The target is an ABM domain-containing protein from Actinomycetes.

Target sequence: MIYEYAYLYITRGREAEFERALVAASPILRSAEGCRSVDLYRDVEAEGPYLLRVGWASLEDHVEKFPKSKQAPEFAAAIEHFFDREPTLRHFDSQPVGAGIG

Starting nanobody sequence: EVQLVESGGGVVQPGGSLRLSCAASGFLFYMYRMSWVRQAPGKGPEWVSSIRADSKEILYADSVKGRFTISRDNSKNTLYLQMNSLRPEDTALYYCARDFNSGGRYRFDVSSQGTLVTVSS

Structure prediction before any mutation:
């Protein structure tokens, strides 16, 4: 399992509207093959940026299958008009480095 | 690198048809609204048509409505323009563009170089 971390930059003044749109659209993303979780977080150091964390069963599910799915453009259409710059994203292993005995 | 590469231009008689293609690479094509724009010799750019990422909102300039059909195939990262019932005034350099939201307004931030369509007898 891997996490997609996408940094989303939202037009100033449209944050509450974006949050509602993302929450309403999240079932589209969760229905995509391999999608395991969808979480949205506000940036606490700046007004407007968000972190979208999406759990995928594999990297292939996000980078190969999702772009070809019907869900991708439907999800994009729900939220892309809120962005004030191109999102940035990276993928990470879901296992933390040095997972300890706790 | 973000790239848009178009093809399908040529010479056609009035009343004829052409299909333009625009291949996208270097970005998440499915995330963006896409447009076709044309520029006739000695004129400024004229917006032709736009299509939303999911194809559920499609807009046309009045001058082409009913004759041109925009479409996209997100699985192939390709935008299309089917041009039917072509007229001499449709003669132009046609290019595709990525629509990008900046400050709450869409802007064309990437465009292709263009393919020439000539409609003449």
């Amino acid at each position: 399992m891997i996490y997609e971390y996408a940094y989303l930059y939202i037009t100033r003044g449209r944050e509450a509207e974006f949050e509602r749109a993302l929450v309403a659209a999240s079932p589209i993303l969760r229905s995509a093959e391999g999608c395991r979780s969808v979480d949205l977080y506000r940036d606490v150091e700046a007004e407007g940026p968000y972190l979208l964390r999406v759990g995928w069963a594999s990297l292939e599910d996000h980078v190969e299958k999702f772009p070809k799915s019907k869900q991708a453009p439907e999800f994009a259409a729900a939220i892309e008009h809120f962005f004030d710059r191109e999102p940035t994203l990276r993928h990470f292993d879901s296992q933390p480095v040095g997972a300890g005995i706790g | 690198e973000v790239q848009l590469v178009e093809s399908g231009g040529g010479v056609v008689q009035p009343g004829g048809s052409l299909r333009l293609s625009c291949a996208a690479s270097g970005f998440l094509f499915y995330m963006y609204r896409m447009s076709w724009v044309r520029q006739a010799p000695g004129k400024g750019p004229e917006w032709v048509s736009s299509i939303r990422a999911d194809s559920k909102e499609i807009l046309y300039a009045d001058s082409v409505k009913g004759r041109f059909t925009i479409s996209r195939d997100n699985s192939k990262n390709t935008l299309y323009l089917q041009m039917n019932s072509l007229r001499p005034e449709d003669t132009a350099l046609y290019y595709c563009a990525r629509d990008f939201n900046s400050g709450g307004r869409y802007r064309f931030d990437v465009s292709s170089q263009g393919t020439l369509v000539t409609v003449s007898s």

Every structure and binding effect described here is predicted by computation rather than measured.

The nanobody's Ala53 rests against target Pro73, and its Ser102 grazes target Asp84. What happens on changing Ala53 to Ile and Ser102 to Ile?

Result: The calculation strongly disfavors this mutant and finds no reliable binding pose. Branched isoleucine may be too bulky beside the helix bearing target Pro73, though either change could be responsible. The starting nanobody remains the parent sequence, the best design so far, from which each mutant is made and against which it is judged.

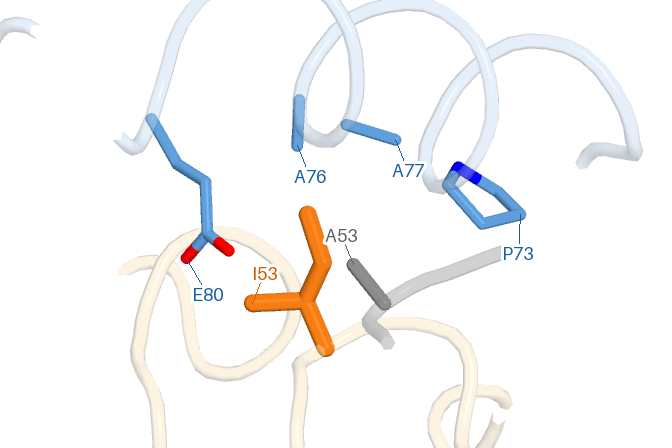
Ala53 to Ile near target Pro73 and Ala77, with the old side chain gray, the new one orange and target residues blue. In every panel, a dashed line is a polar contact in that particular model; some don't hold up in repeat predictions, and the text doesn't count them.

Binder Tyr32 hydrogen-bonds to and leans on target Glu86, while binder Arg52 lies against target Ala77. How does a mutant with Tyr32 to Lys and Arg52 to Ser fare?

Result: It is disfavored, and its placement on the target is uncertain. Lysine should suit a glutamate, so suspicion falls on serine, which may be too short to replace the arginine. The parent sequence stays.

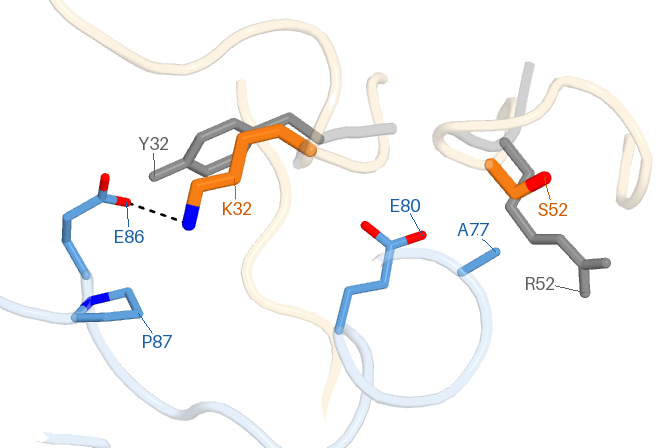
Tyr32 to Lys and Arg52 to Ser, with target Ala77, Glu80 and Glu86.

Binder Tyr30 covers target Phe66, Pro67 and Ala72, binder Ala53 meets target Pro73, and binder Asn101 brushes target His81 and Phe83. What follows from Tyr30 to Thr, Ala53 to Ser and Asn101 to Lys?

Result: The calculation favors this mutant, which becomes the parent sequence. Each new side chain hydrogen-bonds to the target's backbone: Thr30 at Pro67, Ser53 at Pro73 and Lys101 at His81. Lys101 also lies against target Phe83, binder Leu28 reaches target Pro67, and binder Met31 takes over target Phe66 and Ala72. Together these gains seem to outweigh the lost packing of binder Phe100 and the closeness of Lys101 to the target's similarly charged Arg14.

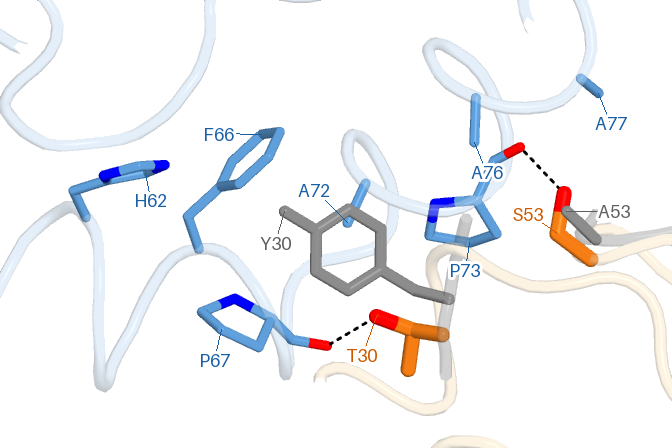
Tyr30 to Thr and Ala53 to Ser, with target Phe66, Pro67, Ala72 and Pro73.

Binder Ser53 now bonds to the backbone of target Pro73, and binder Gly103 shares a main-chain hydrogen bond with target Asp84. What is the effect of Ser53 to Gly with Gly103 to His?

Result: The pair is heavily disfavored and is dropped, with no dependable complex emerging. Glycine removes the bonding hydroxyl at 53, while histidine may restrict the loop shape that brings 103 to the target.

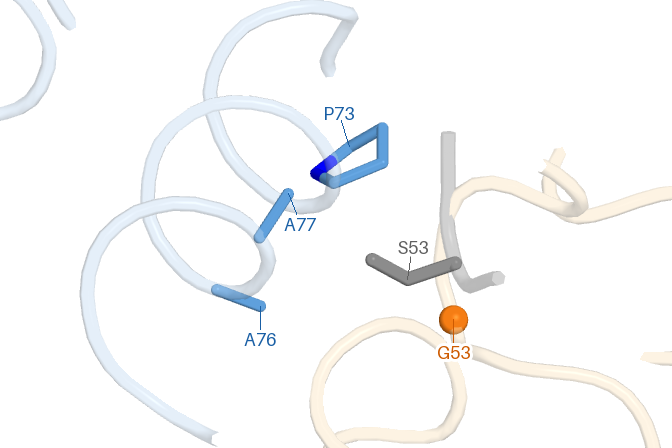
Ser53 to Gly beside target Pro73, Ala76 and Ala77.

Two binder tyrosines hydrogen-bond to target glutamates, Tyr32 to Glu86 and Tyr106 to Glu80. How does the calculation treat Tyr32 to Lys and Tyr106 to Asn?

Result: It favors them, and both enter the parent sequence. Lys32 forms a salt bridge with target Glu86 as binder Arg98 loses its own, and Asn106 makes no lasting contact. Binder Phe100 returns to target Arg85 and Glu86, and binder Arg33 settles against target Glu80. Binder Lys101 no longer sits near target Arg14, although binder Gly103 loses its bond.

Charge pairing plausibly helps. The same lysine is disfavored alongside Ser52 in the starting nanobody, so the accompanying changes evidently matter.

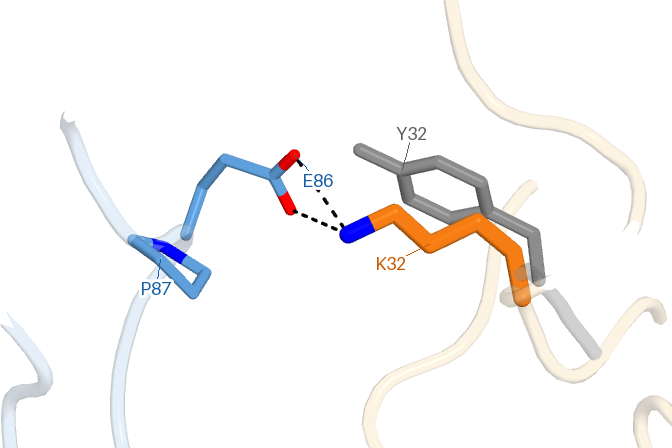
Tyr32 to Lys beside target Glu86 and Pro87.

Binder Arg52 rests on target Ala77, while binder Asn106 and Phe108 have no consistent partner on the target. What comes of Arg52 to Lys, Asn106 to Tyr and Phe108 to Met?

Result: This mutant is favored and takes over as the parent sequence. Lys52 hydrogen-bonds to target His81 and the backbone of target Ala77. Tyr106 only skims target Glu80 and His81, and Met108 makes no stable contact. Binder Lys101 gains bonds to the target backbone at His81 and Phe83, while binder Arg33 gives up its packing and salt bridge with target Glu80. The new hydrogen bonds are a likely explanation, but no single change can be credited.

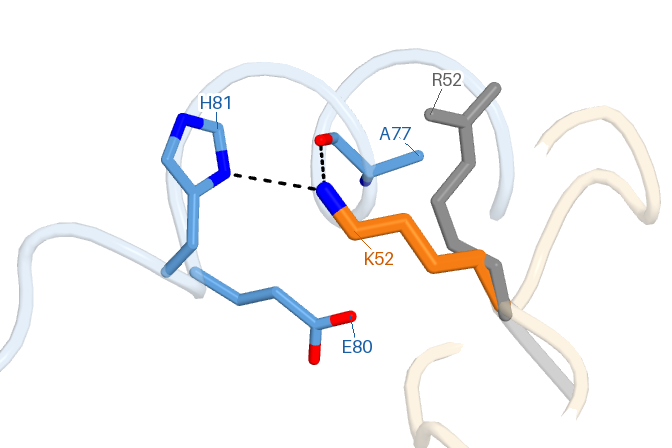
Arg52 to Lys among target Ala77, Glu80 and His81.

Binder Thr30 bonds to target Pro67, binder Met31 nestles among target Phe66, Ala72 and Ala76, and binder Lys52 bonds to target Ala77 and His81. What do Thr30 to Met, Met31 to Trp and Lys52 to Arg do?

Result: They are strongly disfavored, giving no trustworthy pose, and the parent sequence stands. Methionine lacks threonine's hydroxyl, and tryptophan may overfill the nonpolar patch. Arg52 is a weaker suspect, since earlier parents carry it.

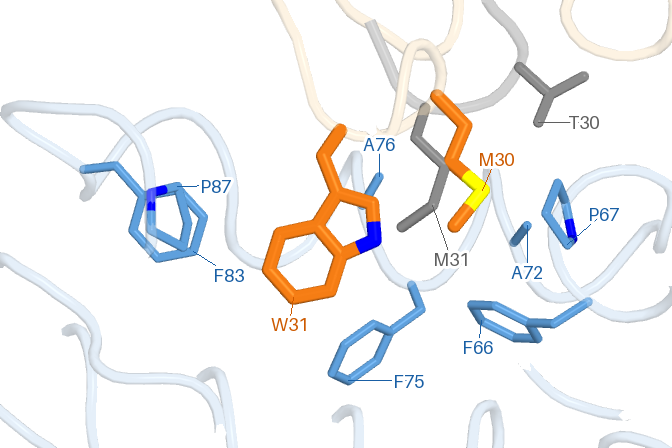
Thr30 to Met and Met31 to Trp, with target Phe66, Pro67, Ala72 and Ala76.

Binder Lys32 pairs with the charge of target Glu86, and binder Ser102 lightly touches target Asp84. How do Lys32 to Glu and Ser102 to Lys compare with the parent sequence?

Result: The calculation disfavors them by a wide margin and cannot place the nanobody reliably, so neither is kept. Glutamate at 32 probably turns attraction to target Glu86 into repulsion. The contribution of Lys102 is unknown.

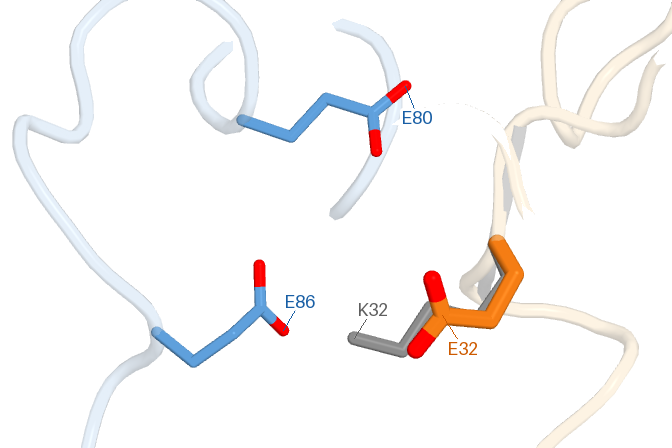
Lys32 to Glu, overlaid on the parent pose near target Glu80 and Glu86.

Binder Met31 contacts target Phe66, Ala72 and Ala76, whereas binder Arg33 now only grazes target Glu80. What about Met31 to Ile with Arg33 to Asn?

Result: Sharply disfavored and without a clear pose, this mutant is set aside. Isoleucine is nonpolar too, but its shorter, branched chain may not reach where flexible methionine does. Asparagine also removes a positive charge near an acidic surface.

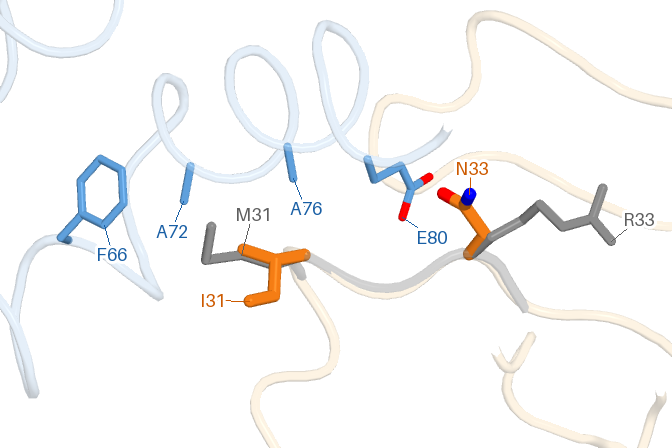
Met31 to Ile and Arg33 to Asn on the parent pose, with target Phe66, Ala72, Ala76 and Glu80.

Binder Thr30 bonds to the backbone of target Pro67, binder Arg33 skims target Glu80, and binder Phe100 leans on target Glu86. What is predicted for Thr30 to Ser, Arg33 to Ile and Phe100 to Val?

Result: The mutant is greatly disfavored, its binding mode is unresolved, and the parent sequence is retained. Serine keeps a hydroxyl, so the lost charge at 33 or valine's shorter reach may matter more, though the effects cannot be separated.

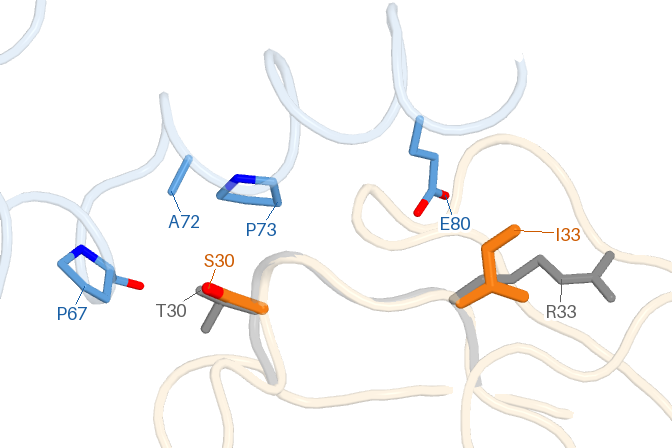
Thr30 to Ser and Arg33 to Ile on the parent pose, with target Pro67 and Glu80.

Binder Ser53 bonds to the target backbone at Pro73 and Ala77, binder Asp54 lies against both residues, and binder Tyr106 brushes target Glu80 and His81. How do Ser53 to Gly, Asp54 to Glu and Tyr106 to Phe fare?

Result: The calculation strongly disfavors the set and offers no convincing complex, so none carries forward. Glycine again removes a hydroxyl that holds the target helix, a plausible cause, and the longer glutamate may fit poorly next to it.

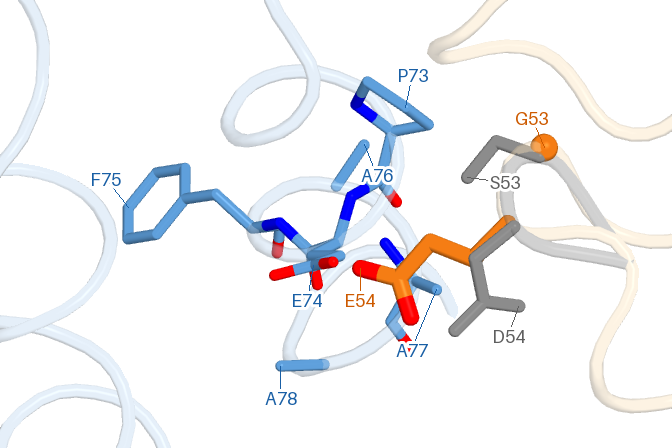
Ser53 to Gly and Asp54 to Glu on the parent pose, along target Pro73 to Ala78.

Binder Arg33 makes slight contact with target Glu80, and the backbone of binder Gly104 hydrogen-bonds to target Asp84. What happens with Arg33 to Asn and Gly104 to Glu?

Result: This pair is heavily disfavored and discarded, with no settled pose. Glutamate would bring a negative charge beside target Asp84, and any side chain at 104 may disturb the close approach of the two backbones. Losing the arginine could add to the cost.

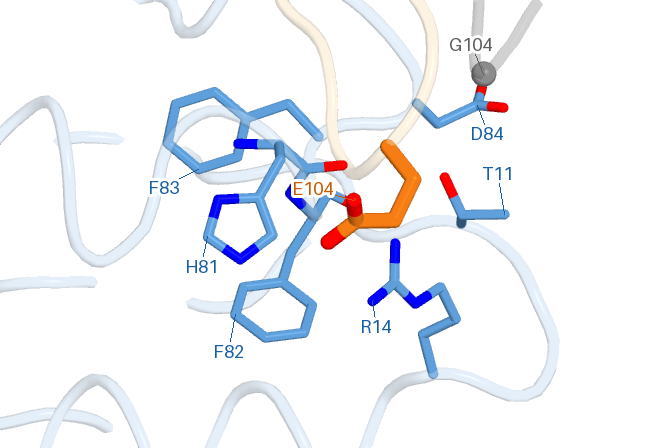
Gly104 to Glu on the parent pose, near target Arg14, Phe83 and Asp84.

Binder Met31 sits against target Phe66, Ala72 and Ala76, binder Asp54 against target Pro73 and Ala77, and binder Gly104 bonds to target Asp84. What follows from Met31 to Trp, Asp54 to Phe and Gly104 to Ile?

Result: The parent sequence is strongly favored over this mutant, for which no reliable arrangement is found. Every change adds bulk at an existing contact, so crowding is a reasonable inference.

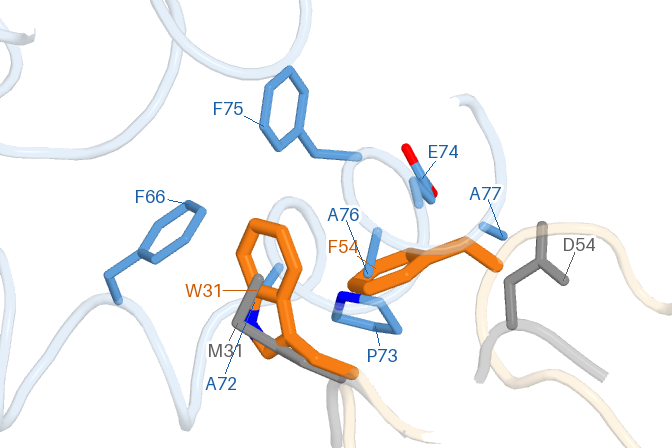
Met31 to Trp and Asp54 to Phe on the parent pose, with target Phe66, Pro73 and Ala77.

Binder Lys101 bonds to the target backbone at His81 and Phe83, lies along target Phe83 and Arg85, and holds target Glu86 through its own backbone. Binder Gly104 bonds to target Asp84. What is the effect of Lys101 to Arg and Gly104 to Phe?

Result: The mutant is severely disfavored, lacks a credible pose and is not adopted. Arginine keeps the charge, but its broad tip may not fit where lysine's amine does. Phenylalanine could equally push the loop away from the target.

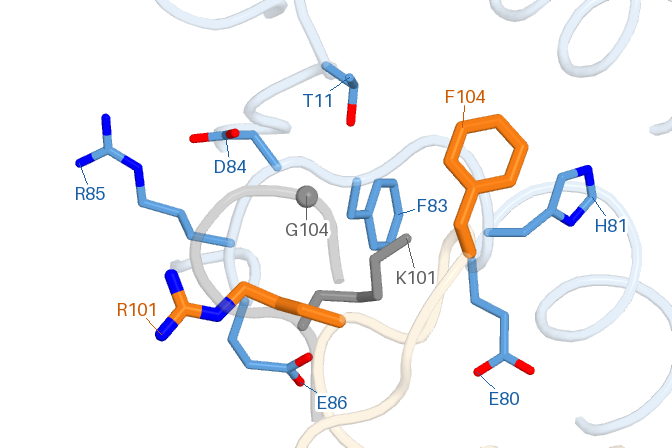
Lys101 to Arg and Gly104 to Phe on the parent pose, with target His81, Phe83, Asp84 and Glu86.

Binder Thr30 bonds to target Pro67, while target Asp84 is grazed by binder Ser102 and hydrogen-bonded by binder Gly104. How does the calculation judge Thr30 to Ser, Ser102 to Arg and Gly104 to Leu?

Result: It strongly disfavors them and leaves the pose in doubt, so the parent sequence holds. Arginine might be expected to attract target Asp84, but any such benefit is not enough. Replacing Gly104 is again a likely cost, though it is never tested alone.

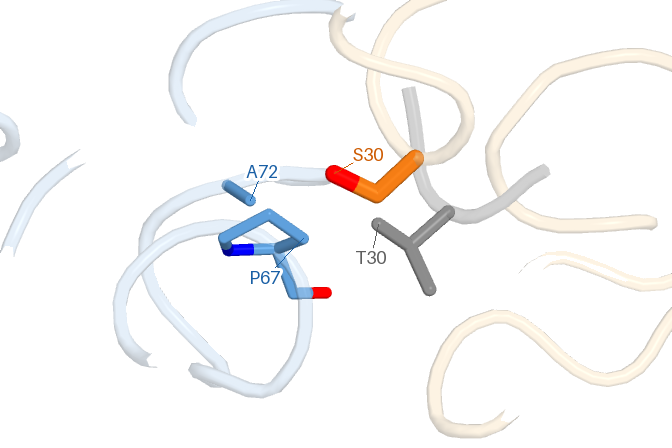
Thr30 to Ser beside target Pro67 and Ala72.

Binder Arg33 skims target Glu80, binder Asp54 touches target Pro73 and Ala77, and binder Phe100 rests on target Glu86. What comes of Arg33 to His, Asp54 to Leu and Phe100 to Asn?

Result: The combination is disfavored by a large margin and yields no well-defined complex. Lost aromatic packing and reduced positive charge near target Glu80 may contribute, but the contacts do not single out a cause.

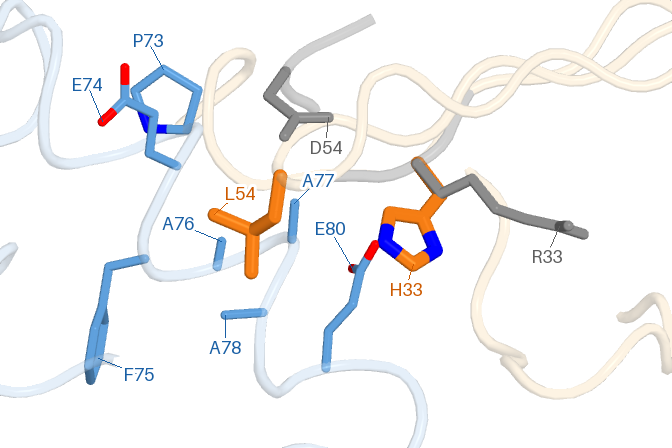
Arg33 to His and Asp54 to Leu on the parent pose, with target Pro73, Ala77 and Glu80.

The best design overall is the standing parent sequence, which carries Tyr30 to Thr, Tyr32 to Lys, Arg52 to Lys, Ala53 to Ser, Asn101 to Lys and Phe108 to Met. The calculation strongly favors it over the starting nanobody and models its interface with confidence.

Final sequence: EVQLVESGGGVVQPGGSLRLSCAASGFLFTMKRMSWVRQAPGKGPEWVSSIKSDSKEILYADSVKGRFTISRDNSKNTLYLQMNSLRPEDTALYYCARDFKSGGRYRMDVSSQGTLVTVSS

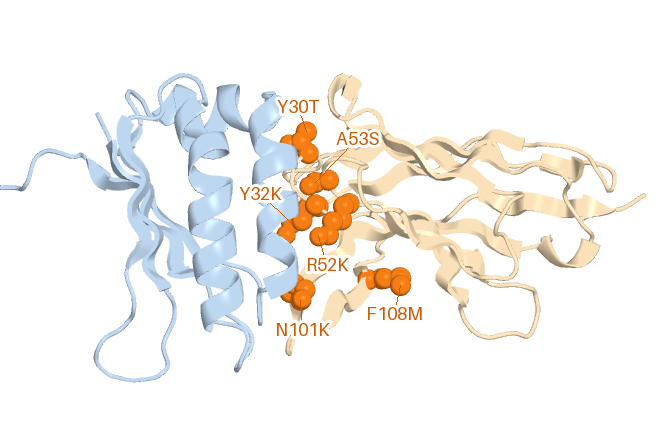
The whole final complex, with the target pale blue, the binder pale orange and side chains that differ from the start as orange spheres.

Against this target, the predictions favor hydrogen-bond donors that reach exposed backbone. Small hydroxyl side chains suit binder positions 30 and 53, with threonine at target Pro67 and serine at target Pro73 and Ala77. Lysines suit position 52, reaching target Ala77 and His81, and position 101, reaching target His81 and Phe83. Another lysine at 32 pairs with target Glu86. Packing comes from the binder's flexible Met31 on target Phe66, Ala72 and Ala76, supported by binder Leu28, Asp54 and Phe100. Glycines at 103 and 104 bring the binder's main chain against target Asp84.

The predictions disfavor mutants with bulky or branched replacements at binder positions 31, 53 or 54, glycine at 53, a negative charge at 32, replacements for Arg33, Phe100 or Ser102, or side chains at 103 or 104. These changes all come in combinations, so each warning is an inference.